A histidine on a loop between helices is the landmark of this site on the PTS EIIA type-4 domain-containing protein from Thermoanaerobacteraceae. The binder is a 113-residue nanobody. All structures and binding outcomes here are computational predictions, and none has been measured.

Target: MENIILIIGHGNYATGLKSSIELIAGKQEGVYAIDFIESDSDISLRYRIGKILEKHVESSVLIICDIVGGTPFKVAAEFVVGDARKKLVAGCNLSAILEVALQKNHLALEDLAKIAVNTTKNSVMAFEENSSVTDHMSEEDGI

Starting nanobody: DVQLQASGGGSVQAGGSLRLSCVASQNIRNAKSVGWYRQVPGSQRERVALIAGSTIIYAGSVEGRFTISRDNAKNSIYLQMNNLKPEDSAVYYCRAFLGREYWGQGTQVTVSS

Structure prediction before any mutation:
Amino acid sequence: MENIILIIGHGNYATGLKSSIELIAGKQEGVYAIDFIESDSDISLRYRIGKILEKHVESSVLIICDIVGGTPFKVAAEFVVGDARKKLVAGCNLSAILEVALQKNHLALEDLAKIAVNTTKNSVMAFEENSSVTDHMSEEDGI
Amino acid sequence: DVQLQASGGGSVQAGGSLRLSCVASQNIRNAKSVGWYRQVPGSQRERVALIAGSTIIYAGSVEGRFTISRDNAKNSIYLQMNNLKPEDSAVYYCRAFLGREYWGQGTQVTVSS
């Protein structure tokens, strides 16, 4: 089972998150980033996505976009519709993308998509003194 | 090498319950994922329940009826199976990923109508 991850978002969402993953966990093979910047259009983005996917025709792909309904999301959806080897998620934070990057080589694509959504939801919180979350964080890895 | 020992299978009437246990020979606190899979002869092994990081995933056919849990202090993974149906009959395998994939030997579950 070979899975790749393609991160796409406005500005440096994709390359910024990829750089953070690499700092925390080292280089992650099969993780690609496409930034959608001022000079881009749906046409240029479609071309850039297509070029990456052509190199990985035998791979399953988890596409992660910054926000629902933006141009990156809409263009990515064109590649996913009708293809069981591609899944699209949006709105993921660093925790989610890091988790799926670390799990991608031994879990199925459909499970990776679910993990991305759930990890995003579970990793967002406001700091509260004397909470059970603070107790767990003091027992867990400090990174 | 990590060894996983599965137990708790057996024969039960439809609507009944079983609790599967899987004991690891060493600490599984750092497993990237743990889960239960099942296989009917002639079919591929399918994921029944999975714990991966903070996420728990169930197969649609068992959601609401099965509960996966883990007890790191006992190096154990459990599957509570309620309201069992004949289509749940299979060999159940526990799995843990600790740098590489480890499987239990399987435990047979047979549900009669």
């Amino acid at each position: 089972m070979e899975n790749i991850i393609l991160i796409i978002g406005h500005g440096n969402y994709a390359t910024g998150l990829k750089s953070s993953i690499e700092l925390i966990a080292g280089k992650q093979e099969g993780v690609y980033a496409i930034d959608f910047i001022e000079s881009d259009s749906d046409i240029s983005l479609r071309y850039r996505i297509g070029k990456i996917l052509e190199k990985h025709v035998e791979s399953s792909v988890l596409i992660i976009c910054d926000i629902v309904g933006g141009t990156p999301f809409k263009v990515a959806a064109e590649f996913v519709v009708g293809d069981a080897r591609k899944k699209l998620v949006a709105g993921c934070n660093l925790s989610a993308i890091l988790e799926v990057a670390l799990q991608k080589n031994h879990l199925a694509l459909e499970d990776l998509a679910k993990i991305a959504v759930n990890t995003t939801k579970n990793s967002v919180m406001a700091f509260e003194e004397n909470s059970s979350v603070t107790d767990h964080m003091s027992e867990e890895d400090g990174i | 090498d990590v060894q996983l020992q599965a137990s708790g299978g057996g024969s039960v009437q439809a609507g009944g319950s079983l609790r599967l246990s899987c004991v690891a020979s060493q600490n599984i606190r750092n497993a990237k994922s743990v889960g239960w899979y099942r296989q009917v002869p002639g079919s591929q092994r399918e994921r029944v329940a999975l714990i991966a990081g903070s996420t728990i995933i169930y197969a649609g056919s068992v959601e609401g009826r099965f509960t996966i849990s883990r007890d790191n202090a006992k190096n154990s993974i459990y599957l509570q199976m309620n309201n069992l149906k004949p289509e749940d009959s299979a060999v159940y395998y526990c799995r843990a990923f600790l740098g590489r994939e480890y499987w239990g030997q399987g435990t047979q579950v047979t549900v009669s109508s």

Numbering runs sequentially along each chain, without an antibody scheme. The target's histidine is H106, beside L107, and the flanking helices carry L102 and Q103 before it and D111, K114, I115 and N118 after it. Each round makes one binder mutation in the parent sequence, the best design so far.

## Round 1: position 95

Does R to K at position 95 make the nanobody bind less or more avidly? More avidly, by prediction, and the mutation is carried forward. Both side chains hydrogen-bond from CDR3 to the backbone of target H106, but binder E101 now also rests against that histidine. The slimmer lysine may leave it room.

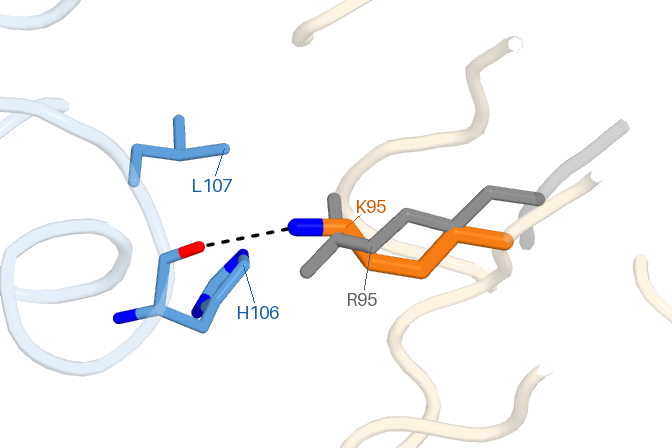
R (gray) to K (orange) at position 95, with target H106 and L107 in blue. Dashes in these pictures mark polar contacts in a single prediction; only those that persist from model to model count as bonds in the text.

## Round 2: position 95

True or false: K to H at position 95 costs some binding. False; predicted binding is about retained, and K95 stays. Histidine gives up the backbone hydrogen bond and only grazes target H106, so that bond alone seems not to explain the results here.

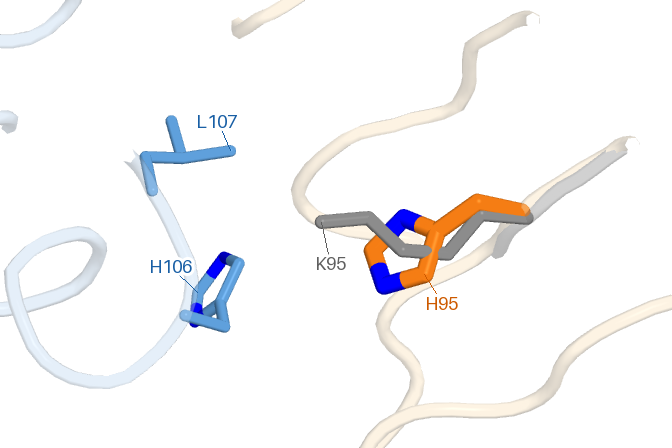
K to H at position 95, with target H106 and L107.

## Round 3: position 57

With I to L at position 57 as the only difference, does binding remain the same? Yes, roughly, in the model, and I57 stays. Either isomer lies against target D111 and K114, suggesting that similar aliphatic shapes serve equally at this CDR2 position.

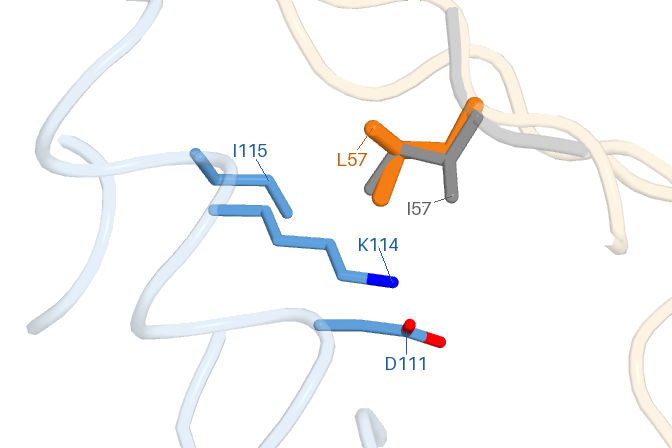
I to L at position 57, with target D111, K114 and I115.

## Round 4: position 97

Does F to N at position 97 disrupt association? Yes, predicted association falls sharply. Asparagine still meets target H106 from CDR3 and adds a hydrogen bond to target Q103, while binder E101 gains one to the histidine. These polar gains apparently cannot replace a broad, nonpolar ring.

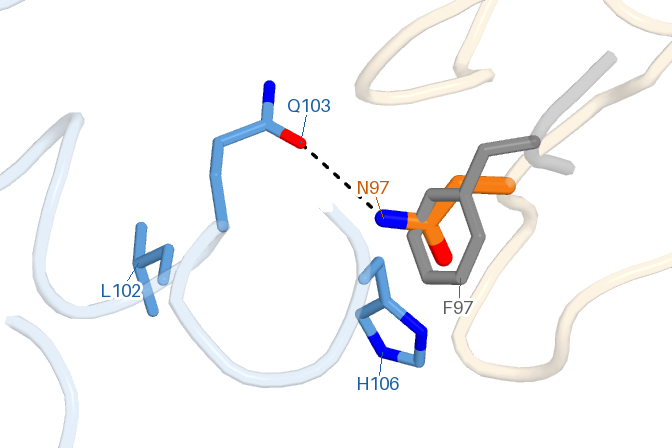
F to N at position 97, with target L102, Q103 and H106.

## Round 5: position 52

Is binding less or more avid with A to L at position 52? Far less avid, as computed. Alanine in CDR2 sits against target I115, whereas the leucine variant has no reliable placement. The space is probably too tight for three more carbons.

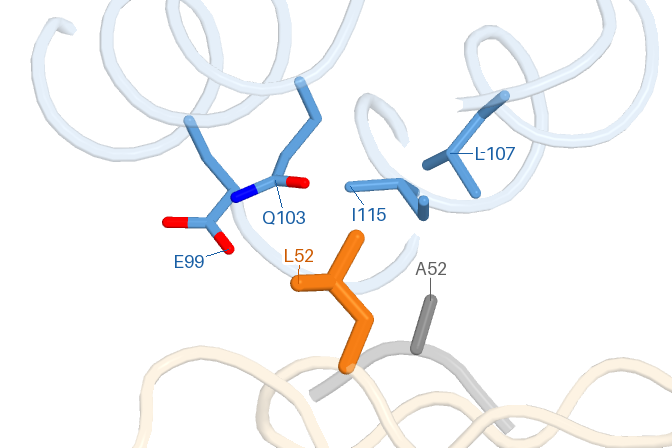
A to L at position 52, with target E99, Q103, L107 and I115.

## Round 6: position 32

True or false: K to L at position 32 sacrifices some binding. False; predicted binding improves, and L32 joins the parent sequence. This CDR1 residue keeps its backbone hydrogen bond to target Q103 and now nestles against target L102 and Q103, plausibly a better setting for a nonpolar side chain than a charged one. Binder R47, in the framework, also gains a salt bridge to target E110.

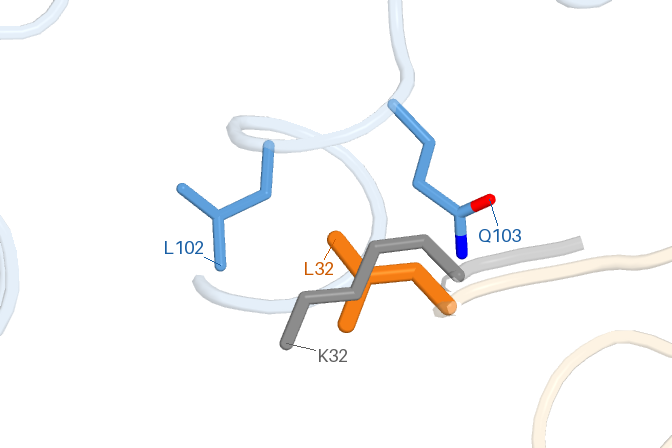
K to L at position 32, with target L102 and Q103.

## Round 7: position 33

If S to T at position 33 is the sole change, does binding hold steady? No, it is predicted to drop steeply. Threonine keeps serine's hydrogen bond from CDR1 to target Q103 and adds one to H106. However, binder L32, L50 and K95 lose contacts with target L102, L107 and H106, respectively, so the extra methyl may unsettle the surrounding fit.

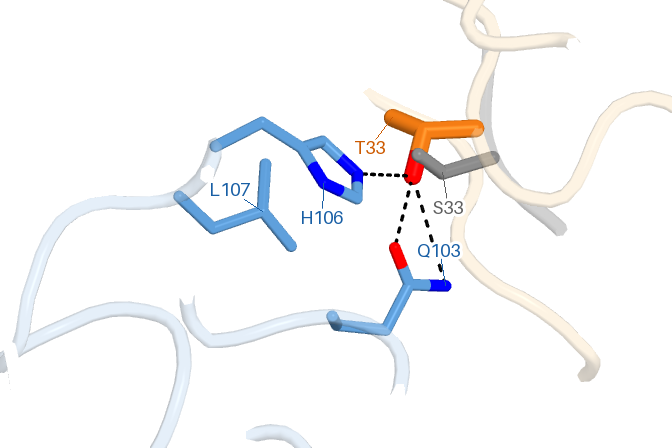
S to T at position 33, with target Q103, H106 and L107.

## Round 8: position 32

Does L to M at position 32 disrupt association? No, modelled association is about unaffected, and L32 stays. Methionine still covers target L102 and Q103 and reaches E99, though the backbone hydrogen bond goes. Nonpolar coverage may be what counts.

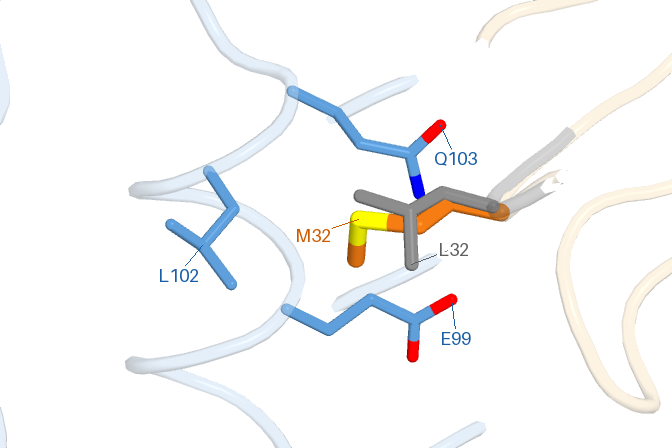
L to M at position 32, with target E99, L102 and Q103.

## Round 9: position 55

Does T to S at position 55 give less or more avid binding than the parent sequence? Less avid, the model says. Serine in CDR2 keeps the contact with target I115 and the hydrogen bond to N118, but no longer packs against N118, probably for want of the methyl. Binder L32 and S33 also trade contacts around target L102 and Q103 for H106, and binder S54 gains a backbone hydrogen bond to target N122, so the cause may not be purely local.

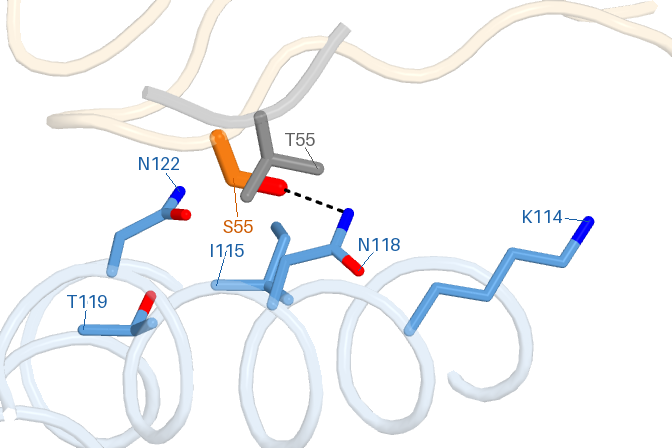
T to S at position 55, with target I115, N118 and N122.

## Round 10: position 57

True or false: I to H at position 57 costs binding. True; much of the predicted binding is lost. Isoleucine lies along target D111 and K114, but histidine yields no dependable complex. A polar ring may fit poorly against the carbon stems of those charged residues.

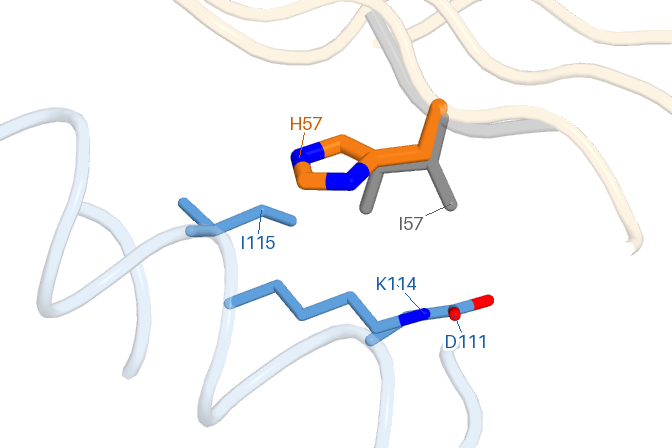
I to H at position 57, overlaid on the parent's pose, with target D111, K114 and I115.

## Round 11: position 55

With only T to Y at position 55, is binding unchanged? No, computed binding decreases greatly. Threonine fits against target I115 and N118 and hydrogen-bonds to the latter, while the tyrosine variant cannot be placed with confidence. Both carry a hydroxyl, so bulk is the likely problem.

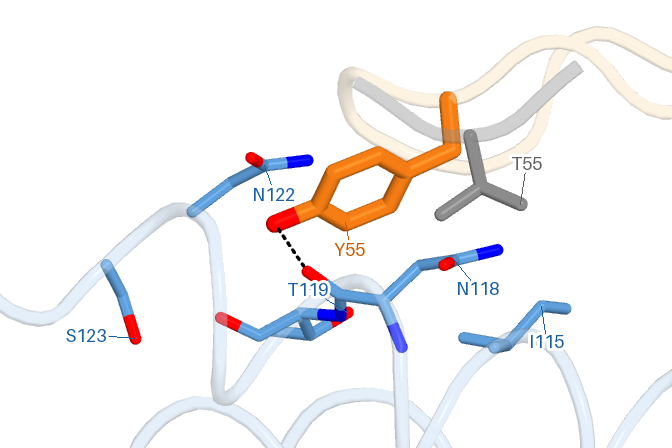
T to Y at position 55, with target I115, N118, T119 and N122.

## Round 12: position 97

Is association disrupted by F to I at position 97? Yes, severely, by prediction. Phenylalanine leans on target Q103 and H106 in the parent sequence, and isoleucine leaves the binding arrangement uncertain. Hydrophobicity alone seems insufficient.

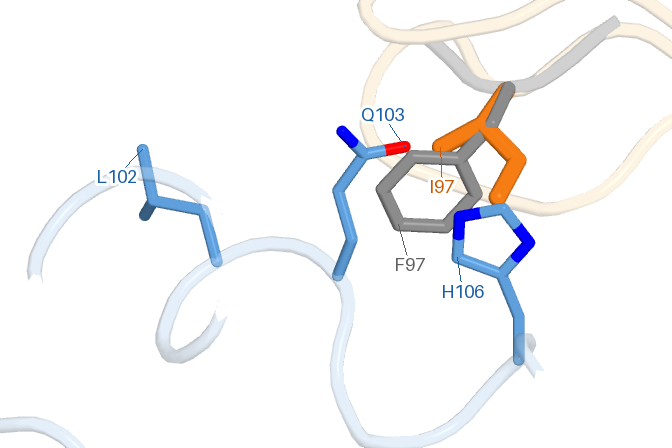
F to I at position 97, overlaid on the parent's pose, with target L102, Q103 and H106.

## Round 13: position 97

After F to W at position 97, does the nanobody bind less or more avidly? Far less avidly, in the model. Tryptophan keeps target H106 but loses Q103. Binder L32 swaps its packing on target L102 and Q103 for H106, and binder S33 loses its hydrogen bond to target Q103. The larger ring may crowd its neighbours.

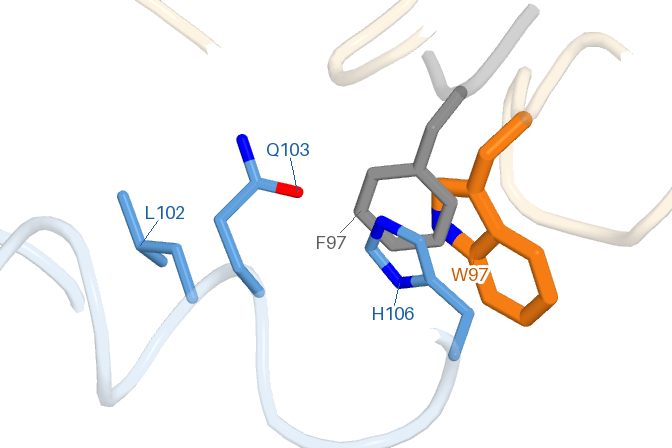
F to W at position 97, with target L102, Q103 and H106.

## Round 14: position 50

True or false: L to F at position 50 weakens binding. True, and the predicted loss is large. Leucine in CDR2 fits against target L107 and D111, whereas phenylalanine gives no trustworthy arrangement, perhaps because its rigid ring overfills the space.

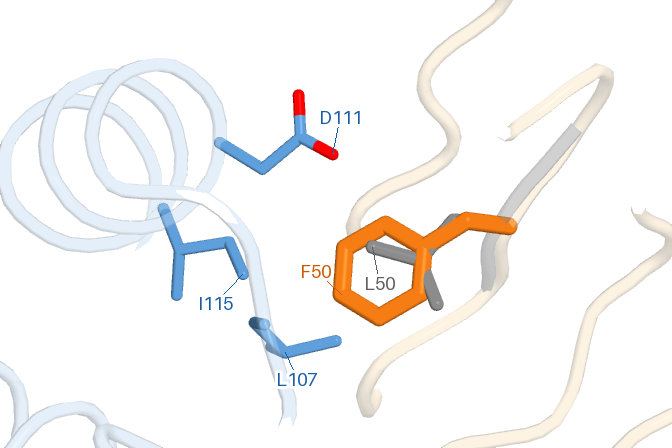
L to F at position 50, overlaid on the parent's pose, with target L107, D111 and I115.

## Round 15: position 97

Does binding stay the same with F to V at position 97 alone? No, it is expected to fall a long way. The nanobody shifts, and valine meets target L23 instead of Q103 and H106. Binder L32 loses its packing on target Q103, and binder K95 its hydrogen bond to target H106. The phenyl ring may help set the whole orientation.

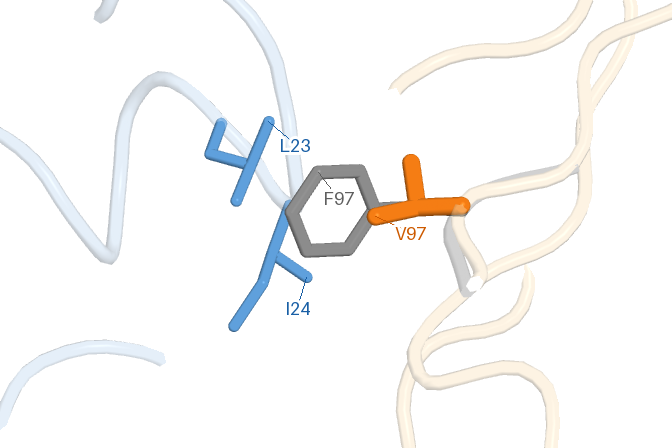
F to V at position 97, with the old binder overlaid on the new pose near target L23 and I24.

## Round 16: position 57

Does I to L at position 57 disrupt association now that the parent sequence carries L32? No, predicted association hardly changes, and I57 stays. Contacts with target D111 and K114 persist. Binder R47 loses its salt bridge to target E110, suggesting that this bridge contributes little.

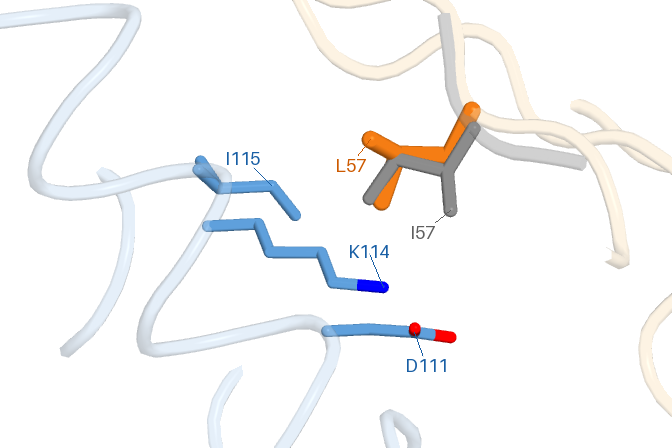
I to L at position 57, with target D111, K114 and I115.

## Round 17: position 50

Is the variant with L to V at position 50 a less or more avid binder? Less avid, as modelled. Leucine reaches target L107 and D111, but valine merely brushes L107 and is probably too short. New contacts from binder S33 to target H106 and from binder I57 to target I115 apparently do not compensate.

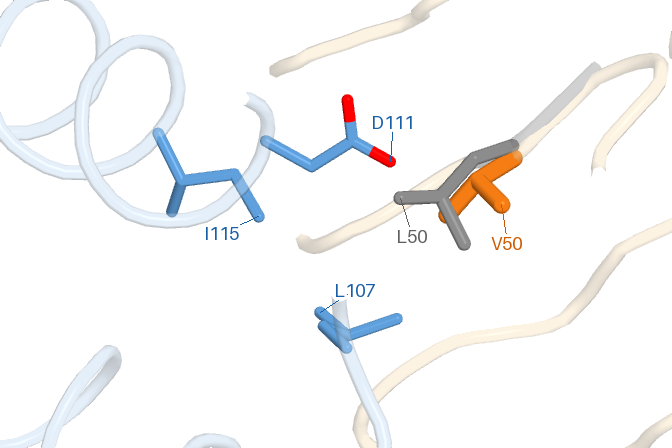
L to V at position 50, with target L107, D111 and I115.

## Round 18: position 97

True or false: F to L at position 97 gives up some binding. True; predicted binding drops heavily. Phenylalanine rests on target Q103 and H106, while leucine produces no convincing complex, presumably because a branched chain cannot mimic the flat ring.

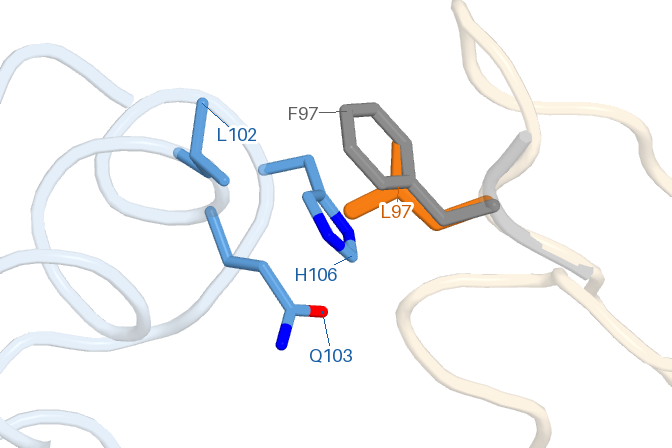
F to L at position 97, overlaid on the parent's pose, with target L102, Q103 and H106.

## What the target wants

The best design combines R to K at position 95 with K to L at position 32. It is predicted to bind far better than the start, through a confidently modelled interface.

Final nanobody: DVQLQASGGGSVQAGGSLRLSCVASQNIRNALSVGWYRQVPGSQRERVALIAGSTIIYAGSVEGRFTISRDNAKNSIYLQMNNLKPEDSAVYYCKAFLGREYWGQGTQVTVSS

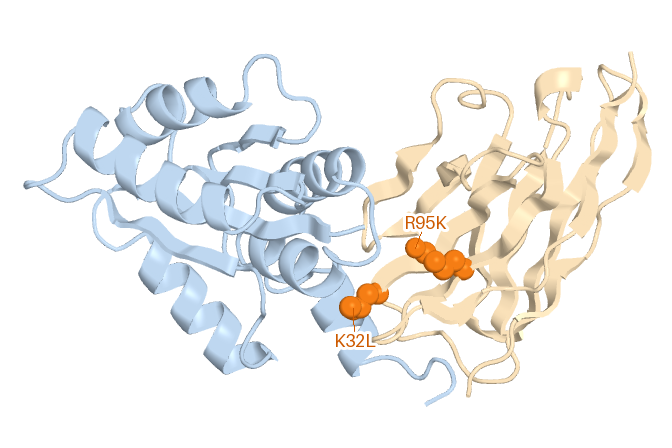
The final complex, with the target pale blue, the binder pale orange and the mutated side chains as orange spheres.

Around target Q103 and H106, the predictions favor phenylalanine at binder position 97, where polar, aliphatic and larger aromatic replacements all fare much worse. Nearby, they prefer lysine to arginine at 95, with histidine about equal to lysine, and serine to threonine at 33. Target L102 is best met by leucine or methionine at binder position 32.

From target L107 to N118, the predictions favor closely sized binder side chains: leucine at 50, alanine at 52, threonine at 55, and isoleucine or leucine at 57. They argue against added bulk at 50, 52 or 55, trimming at 50 or 55, a polar ring at 57, and extra hydrogen bonds that come at the expense of snug packing.